Scientist: The site has a phenylalanine in a loop, right beside an arginine. It belongs to a calcium-binding protein from Cupriavidus, and our binder is a nanobody, numbered sequentially along its chain.

Target: MAKRRIDSKREQRISMEIVVDAYTEEECAMAWYCHLEETLSFPFEARVRQTLAASPLRVSEQVCVTGLAHDQLCRFAIFVRAQHNQRDLVVPLAQLVPLRANQSTRLAVSDWHYWCDQGYSF

Starting binder: QVQLQESGGGLVQAGGSLRLSCAASGSIFGIYYSGWYRQAPGKQRELLASIKVGGSTYYADSVKDRFTISRDNAKNTVYLQINSLKPEDTAVYYCNSLITLEEGTPGDYWGQGTQVTVSS

Predicted structure:
């Protein structure tokens, strides 16, 4: 499978800081979950960047991200709790881009987008 | 309520093939992920293959090149084609899906399993 453009700084950050010492898919998923739990500052506003058939959100909609979803969902993706039009939703973090979030949050989500867009798996 | 039902298991000779099906029924908005697992007696459950809503697939090294996952979104059904079966493949095969209901919250659902027995 062809990968998208390699970003050497992101690759090094992911391998050396996020999934360091993760040797199985389960360890990798936990490593991402723990990294995001430690790094994301909730709440933050986000915009939907892509439509997914299983998600009710559409591109350009805005949500307030209030926390990570339960870690049992992290076996194959990171999910977040989000509020949209007074509804509480659980949606993939990959679907969202932060607005007016602190720099650590923006970077962490950007690294997660890169992981997903490269087709890496847990 | 959502239910997952596996079918297609059975007894097969070594070198044979089976096609497993997992049909999801109920009020389903969408499916984020479907995966096939197996568990032999006294062993831990292991992930064999998965398919995500965008179509990307994963295969465990132990079954790569022998197993193929696919899905039919119109039928909310995921399939596992299992070829070149070995006695070591004998196990109960389980379907797992992460499914969004109409209220927008995904749930993690498991089928009851289908037995695959491979004789030498």
């Amino acid at each position: 499978m062809a990968k998208r453009r390699i970003d050497s700084k992101r690759e090094q950050r992911i391998s050396m800081e996020i999934v360091v010492d993760a040797y199985t898919e389960e360890e990798c998923a936990m490593a991402w979950y723990c990294h995001l739990e430690e790094t994301l500052s909730f709440p933050f506003e986000a915009r939907v960047r892509q439509t997914l058939a299983a998600s009710p959100l559409r591109v350009s909609e805005q949500v307030c991200v209030t926390g990570l979803a339960h870690d049992q969902l992290c076996r194959f993706a990171i999910f977040v709790r989000a509020q949209h039009n007074q509804r509480d939703l659980v949606v993939p973090l990959a679907q969202l881009v932060p607005l007016r979030a602190n720099q650590s949050t923006r970077l962490a989500v950007s690294d997660w987008h890169y992981w997903c867009d490269q087709g890496y798996s847990f | 309520q959502v239910q997952l039902q596996e079918s297609g298991g059975g007894l097969v000779q070594a070198g044979g093939s089976l096609r497993l099906s997992c049909a999801a029924s109920g009020s389903i908005f969408g499916i984020y992920y479907s995966g096939w697992y197996r568990q032999a007696p006294g062993k831990q459950r292991e992930l064999l293959a998965s398919i995500k809503v965008g179509g990307s697939t994963y295969y465990a090294d132990s079954v790569k090149d022998r197993f193929t996952i696919s899905r039919d979104n119109a039928k909310n059904t995921v399939y596992l084609q299992i070829n070149s079966l070995k006695p070591e493949d004998t196990a109960v095969y389980y379907c797992n899906s992460l499914i969004t209901l109409e209220e927008g919250t995904p749930g993690d659902y498991w089928g009851q399993g289908t037995q695959v027995t491979v004789s030498s």

Colleague: Those are the target's F76 and R75. Nearby lie its A54, S55 and P56 loop and the strand residues F79, V90 and P92. Every structure and outcome here comes from prediction, with nothing measured.

Scientist: If the binder carried Y32→F/Y33→I in CDR1, would binding get stronger?

Colleague: No, it is predicted to weaken. F32 still rests against the target's A54, S55, F79 and P92, and I33 still meets its F76. The contacts don't explain the loss, so the starting design remains the reference, our best so far.

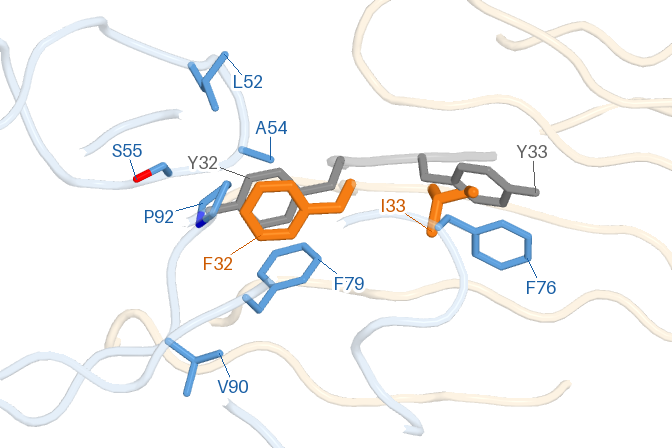
Y32→F/Y33→I near target A54, F76 and F79, with old side chains gray, new ones orange and target residues blue. Each close-up shows one of several predicted models, with close polar atoms joined by dashes; a bond that most other predictions lack is treated as absent in the text.

Scientist: Is binding worse or better with F29→T/T100→M, in CDR1 and CDR3?

Colleague: Neither; it is modelled as about unchanged. F29 covers the target's A54, S55 and P56, whereas the small threonine only grazes A53 and A54. M100 trades a hydrogen bond to the A54 backbone for packing, and the binder's E102 gains a backbone hydrogen bond to target R87. Gains and losses may cancel, and the reference stays.

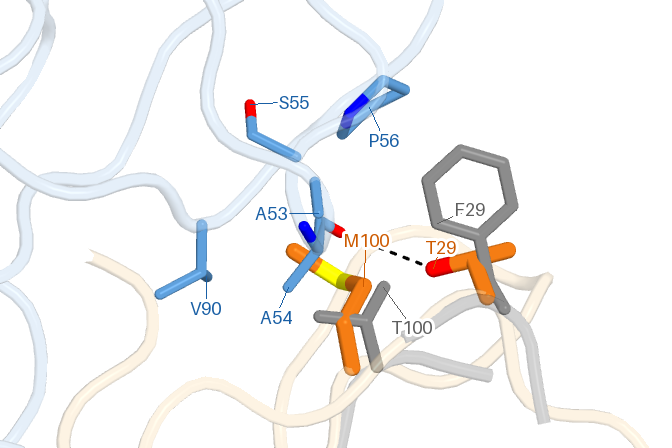
F29→T/T100→M beside target A54, S55 and P56.

Scientist: Is it true that F29→Y/Y58→R would leave binding unaffected?

Colleague: No, predicted binding rises. Y29 covers the same loop as the phenylalanine. In CDR2, R58 gives up the tyrosine's hydrogen bond to target E25 but stays against it, and bonds to the backbone of the target's terminal F122. A positive side chain plausibly suits that acidic neighborhood, though this mutant can't separate the two replacements. It becomes the reference.

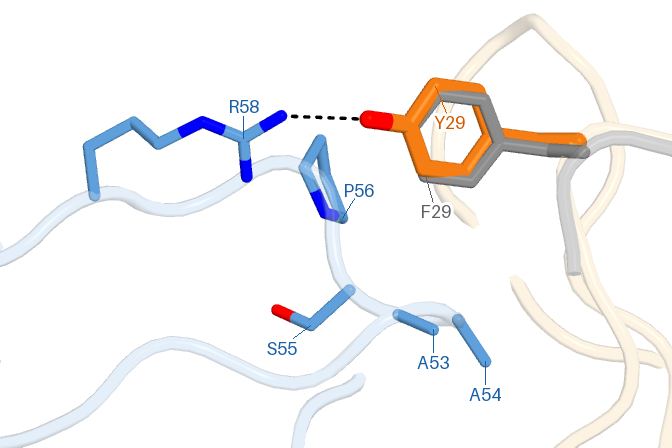
F29→Y beside target A54, S55 and P56.

Scientist: After Y32→L/K52→H, does the binder attach better than before?

Colleague: No, it is predicted to attach far less well. L32 keeps the target's A54 and F79 but loses S55 and P92. In CDR2, K52 lies along target F76 and hydrogen-bonds to its backbone, while the shorter histidine only brushes F76 and A77. Either loss could matter, and we keep neither replacement.

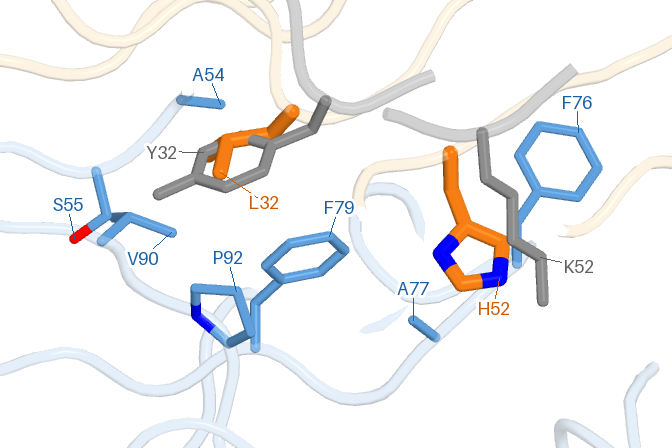
Y32→L/K52→H among target A54, F76, F79 and P92.

Scientist: How does binding shift, if at all, with Y32→V alone?

Colleague: It shifts sharply downward in the prediction. Of the tyrosine's partners on the target, valine retains only F79. The binder's Y33 and V53 pick up contacts, evidently without compensating. I infer that position 32 needs a broad ring to span the loop and strands, so Y32 stays.

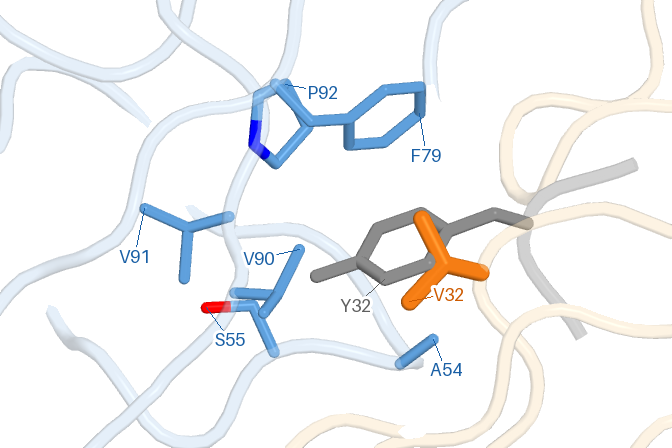
Y32→V among target A54, S55, F79 and P92.

Scientist: What would you expect from S50→R/G107→D, in CDR2 and CDR3?

Colleague: Expect stronger binding, probably. R50 keeps the serine's contact with target F76 and is long enough to hydrogen-bond to the F122 backbone. D107 just grazes target L73, where glycine has no steady contact, and the binder's T105 now meets target L89. The arginine looks the likelier contributor, but it isn't isolated. Both enter the reference.

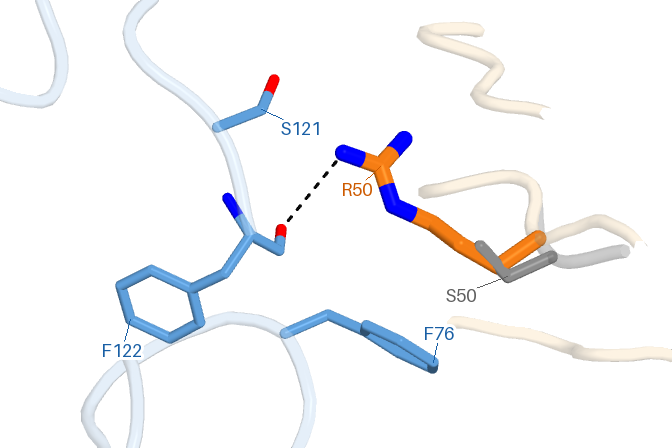
S50→R beside target F76, S121 and F122.

Scientist: If the binder carried Y29→F, would binding get stronger?

Colleague: No, computed binding stays about the same. Either ring covers the target's A54, S55 and P56, so the hydroxyl seems dispensable. That hints that the binder's R58 supplied the earlier gain from F29→Y/Y58→R. The reference keeps Y29.

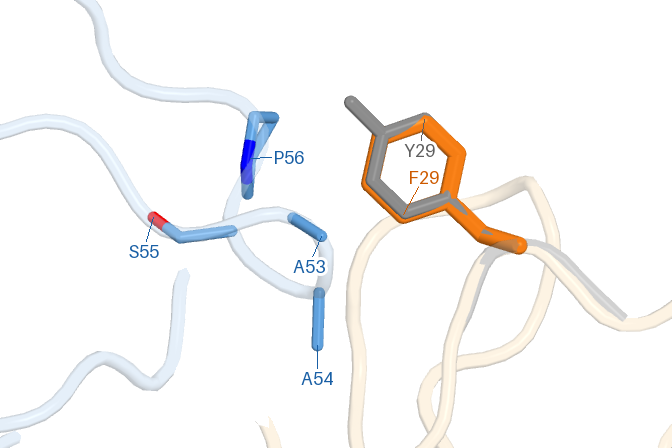
Y29→F against target A54, S55 and P56.

Scientist: Is binding worse or better with Y33→G/D107→F?

Colleague: Worse, by prediction. In the reference, Y33 hydrogen-bonds to the target's L73 backbone and lies against R75 and F76. Glycine leaves only a faint touch on F76, and F107 skims L73 much as aspartate does. Other contacts rearrange, including a new salt bridge from binder R50 to target E25. The missing ring is the likelier culprit, and the mutant is dropped.

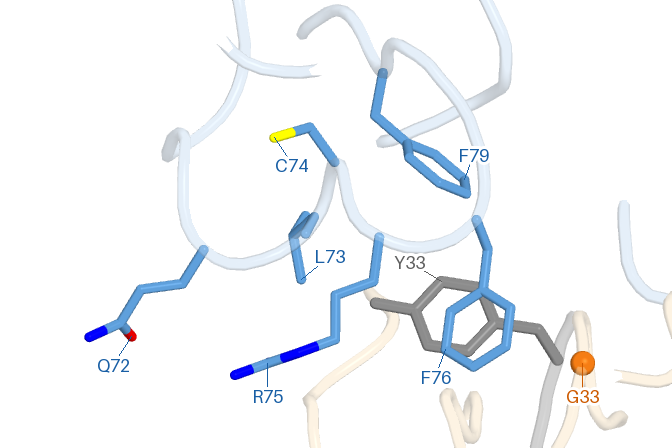
Y33→G beside target L73, R75 and F76.

Scientist: Is it true that R50→W/V53→L in CDR2 would leave binding unaffected?

Colleague: No, modelled binding drops. W50 presses against the target's R75 and F76 but loses the hydrogen bond to F122. L53 settles on target A54, which valine only skims, while the binder's T105 leaves target L89 and V90. Added bulk may be a poor substitute for arginine's polar reach, though both replacements could contribute. The reference stands.

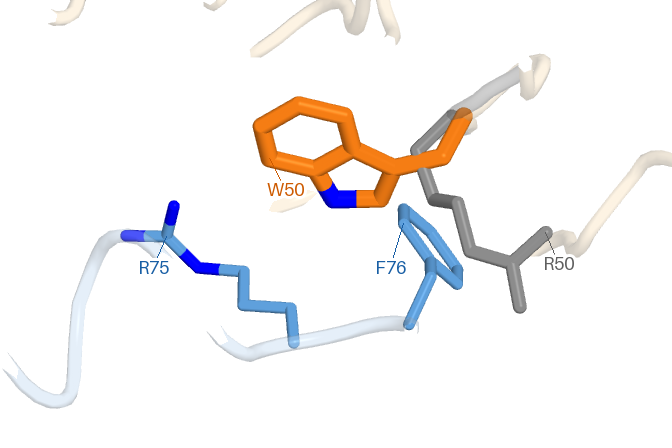
R50→W near target R75 and F76, with the old binder laid onto the new pose.

Scientist: After T100→E/P106→G in CDR3, does the binder attach better?

Colleague: No, it is predicted to attach far less well, and no reliable pose emerges to show new contacts. In the reference, T100 lightly touches target A54 and P106 rests on target V90. Glycine could loosen the loop, and glutamate could put charge on a nonpolar patch, but both ideas are conjecture. Neither replacement is kept.

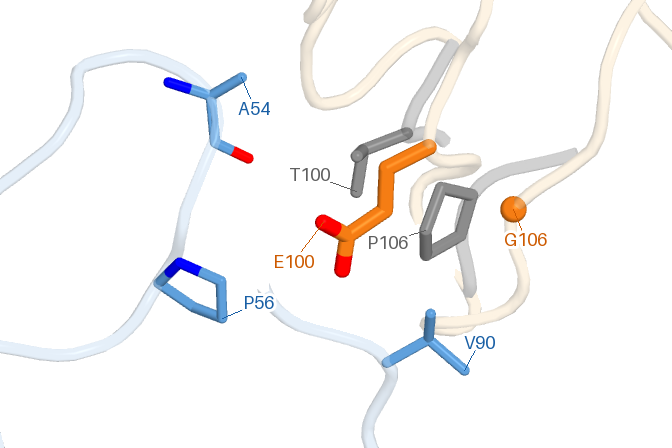
T100→E/P106→G near target A54, P56 and V90, with the mutant laid onto the earlier design's pose.

Scientist: How does binding shift with Y33→Q/T100→A?

Colleague: Steeply downward in the prediction, again without a trustworthy pose. The mutant removes Y33's ring from target R75 and F76, along with T100's hydroxyl near target A54. Every mutant so far lacking Y33 fares worse, which suggests it matters, although each carries a second replacement. We keep the reference.

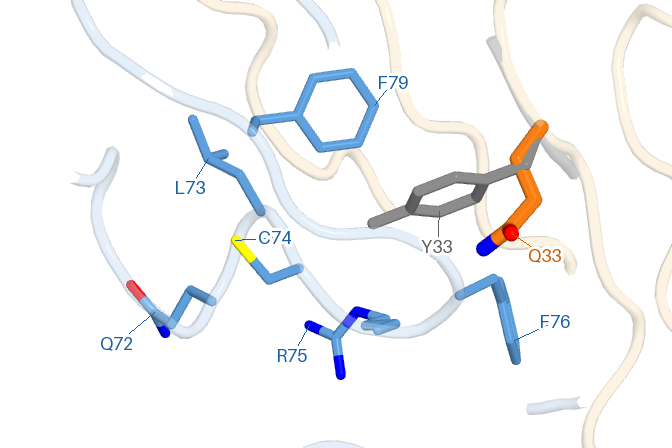
Y33→Q near target L73, R75 and F76, with the mutant laid onto the earlier design's pose.

Scientist: What would you expect from Y29→F/Y32→F?

Colleague: Expect roughly unchanged binding. Both rings keep their target partners, including A54 and S55, and the binder's Y33 adds target F79. Position 32 apparently depends on the ring more than the hydroxyl, which points to Y33→I as the cause of the loss with Y32→F/Y33→I, albeit in another background. The tyrosines stay.

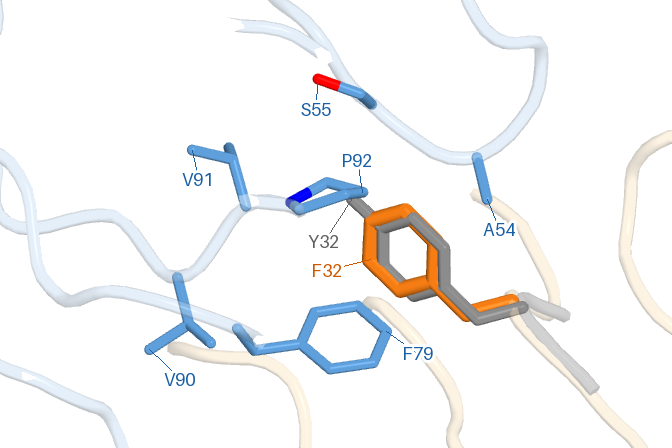
Y32→F among target A54, S55, F79 and P92.

Scientist: If the binder carried P106→A, would binding get stronger?

Colleague: Yes, it is predicted to get stronger. Alanine sits on target V90 as proline does, but the surroundings change. The binder's Y32 gains a hydrogen bond to the V90 backbone, Y33 reaches target F79 and R58 meets target E25, while T105 leaves target L89 and V90. Perhaps removing proline's constraint lets the binder settle while a methyl group preserves the contact. This is the new reference.

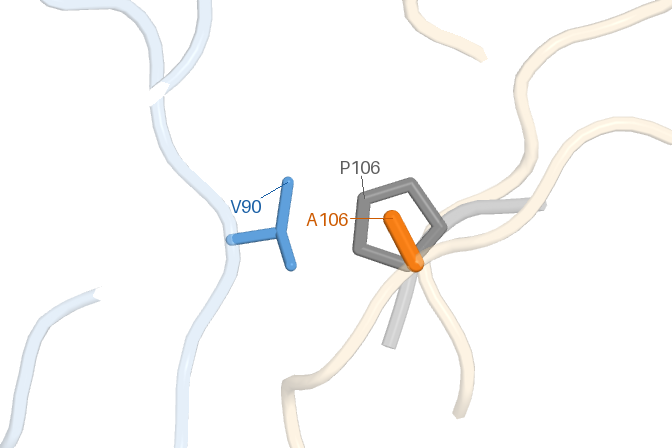
P106→A against target V90.

Scientist: Is binding worse or better with L98→R in CDR3?

Colleague: Far worse, as modelled. Arginine keeps leucine's contacts with the target's L73 and F79 and even adds a hydrogen bond to the L73 backbone. However, the binder loses hydrogen bonds from Y32 to target V90, Y33 to target L73 and R58 to target S121. A long, charged side chain probably fits this hydrophobic spot badly and disturbs its neighbors. L98 stays.

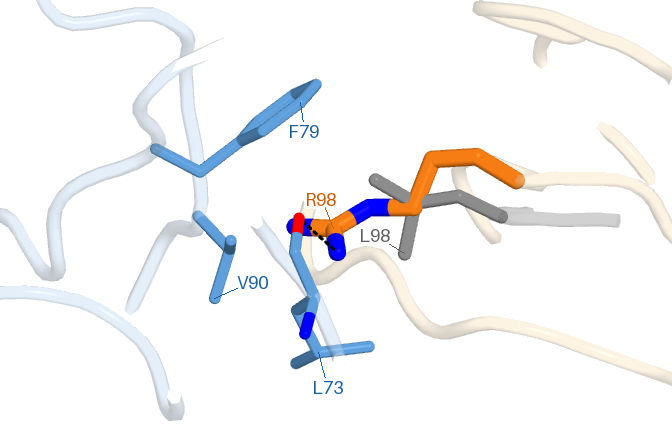
L98→R among target L73, F79 and V90.

Scientist: Is it true that E103→D in CDR3 would leave binding unaffected?

Colleague: Yes, essentially unaffected in the prediction. Either acid only brushes the target's R87, D88 and L89, so shortening it presumably matters little at this edge. The reference keeps E103.

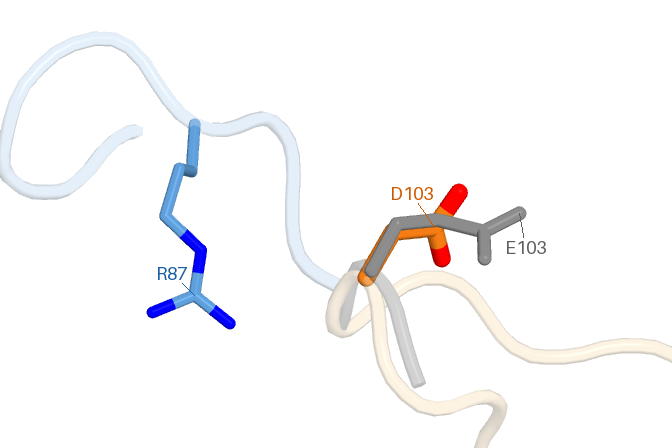
E103→D near target R87.

Scientist: Which design comes out best overall?

Colleague: The one carrying F29→Y/S50→R/Y58→R/P106→A/G107→D. It is predicted to bind far better than the start, with a confidently modelled interface.

Final binder: QVQLQESGGGLVQAGGSLRLSCAASGSIYGIYYSGWYRQAPGKQRELLARIKVGGSTRYADSVKDRFTISRDNAKNTVYLQINSLKPEDTAVYYCNSLITLEEGTADDYWGQGTQVTVSS

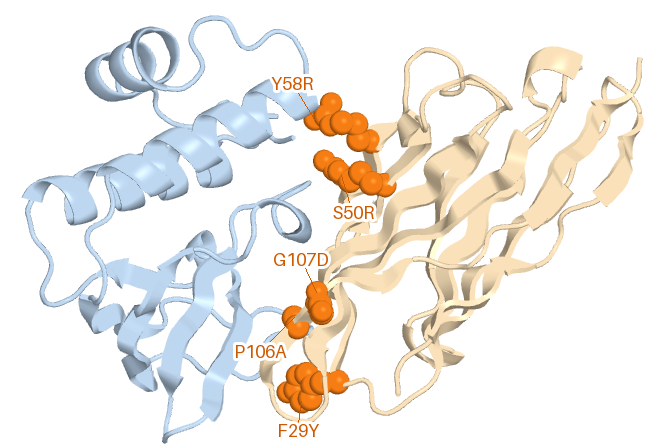
The final complex, with the target pale blue, the binder pale orange and side chains that differ from the start as orange spheres.

Scientist: So what does this target want from a binder?

Colleague: The predictions favor a hydrophobic, aromatic center. Binder position 32 needs a ring spanning target A54, S55, F79 and P92. Tyrosine suits 33, against target L73, F76 and F79, and leucine suits 98, against L73 and F79. Position 29 takes either tyrosine or phenylalanine, and at 106 alanine is favored over proline against target V90.

Around that center, they favor long, basic side chains on the binder: R50 reaching the target's F122 backbone, K52 its F76 backbone, and R58 its E25 and S121. The binder's D108 pairs with target R75 and its T100 bonds to the target's A54 backbone, though neither is tested alone.

Avoid small aliphatic residues at 32 and arginine at 98. With less certainty, because the evidence comes from paired replacements, avoid removing Y33, shortening K52, putting tryptophan at 50, or combining glutamate at 100 with glycine at 106.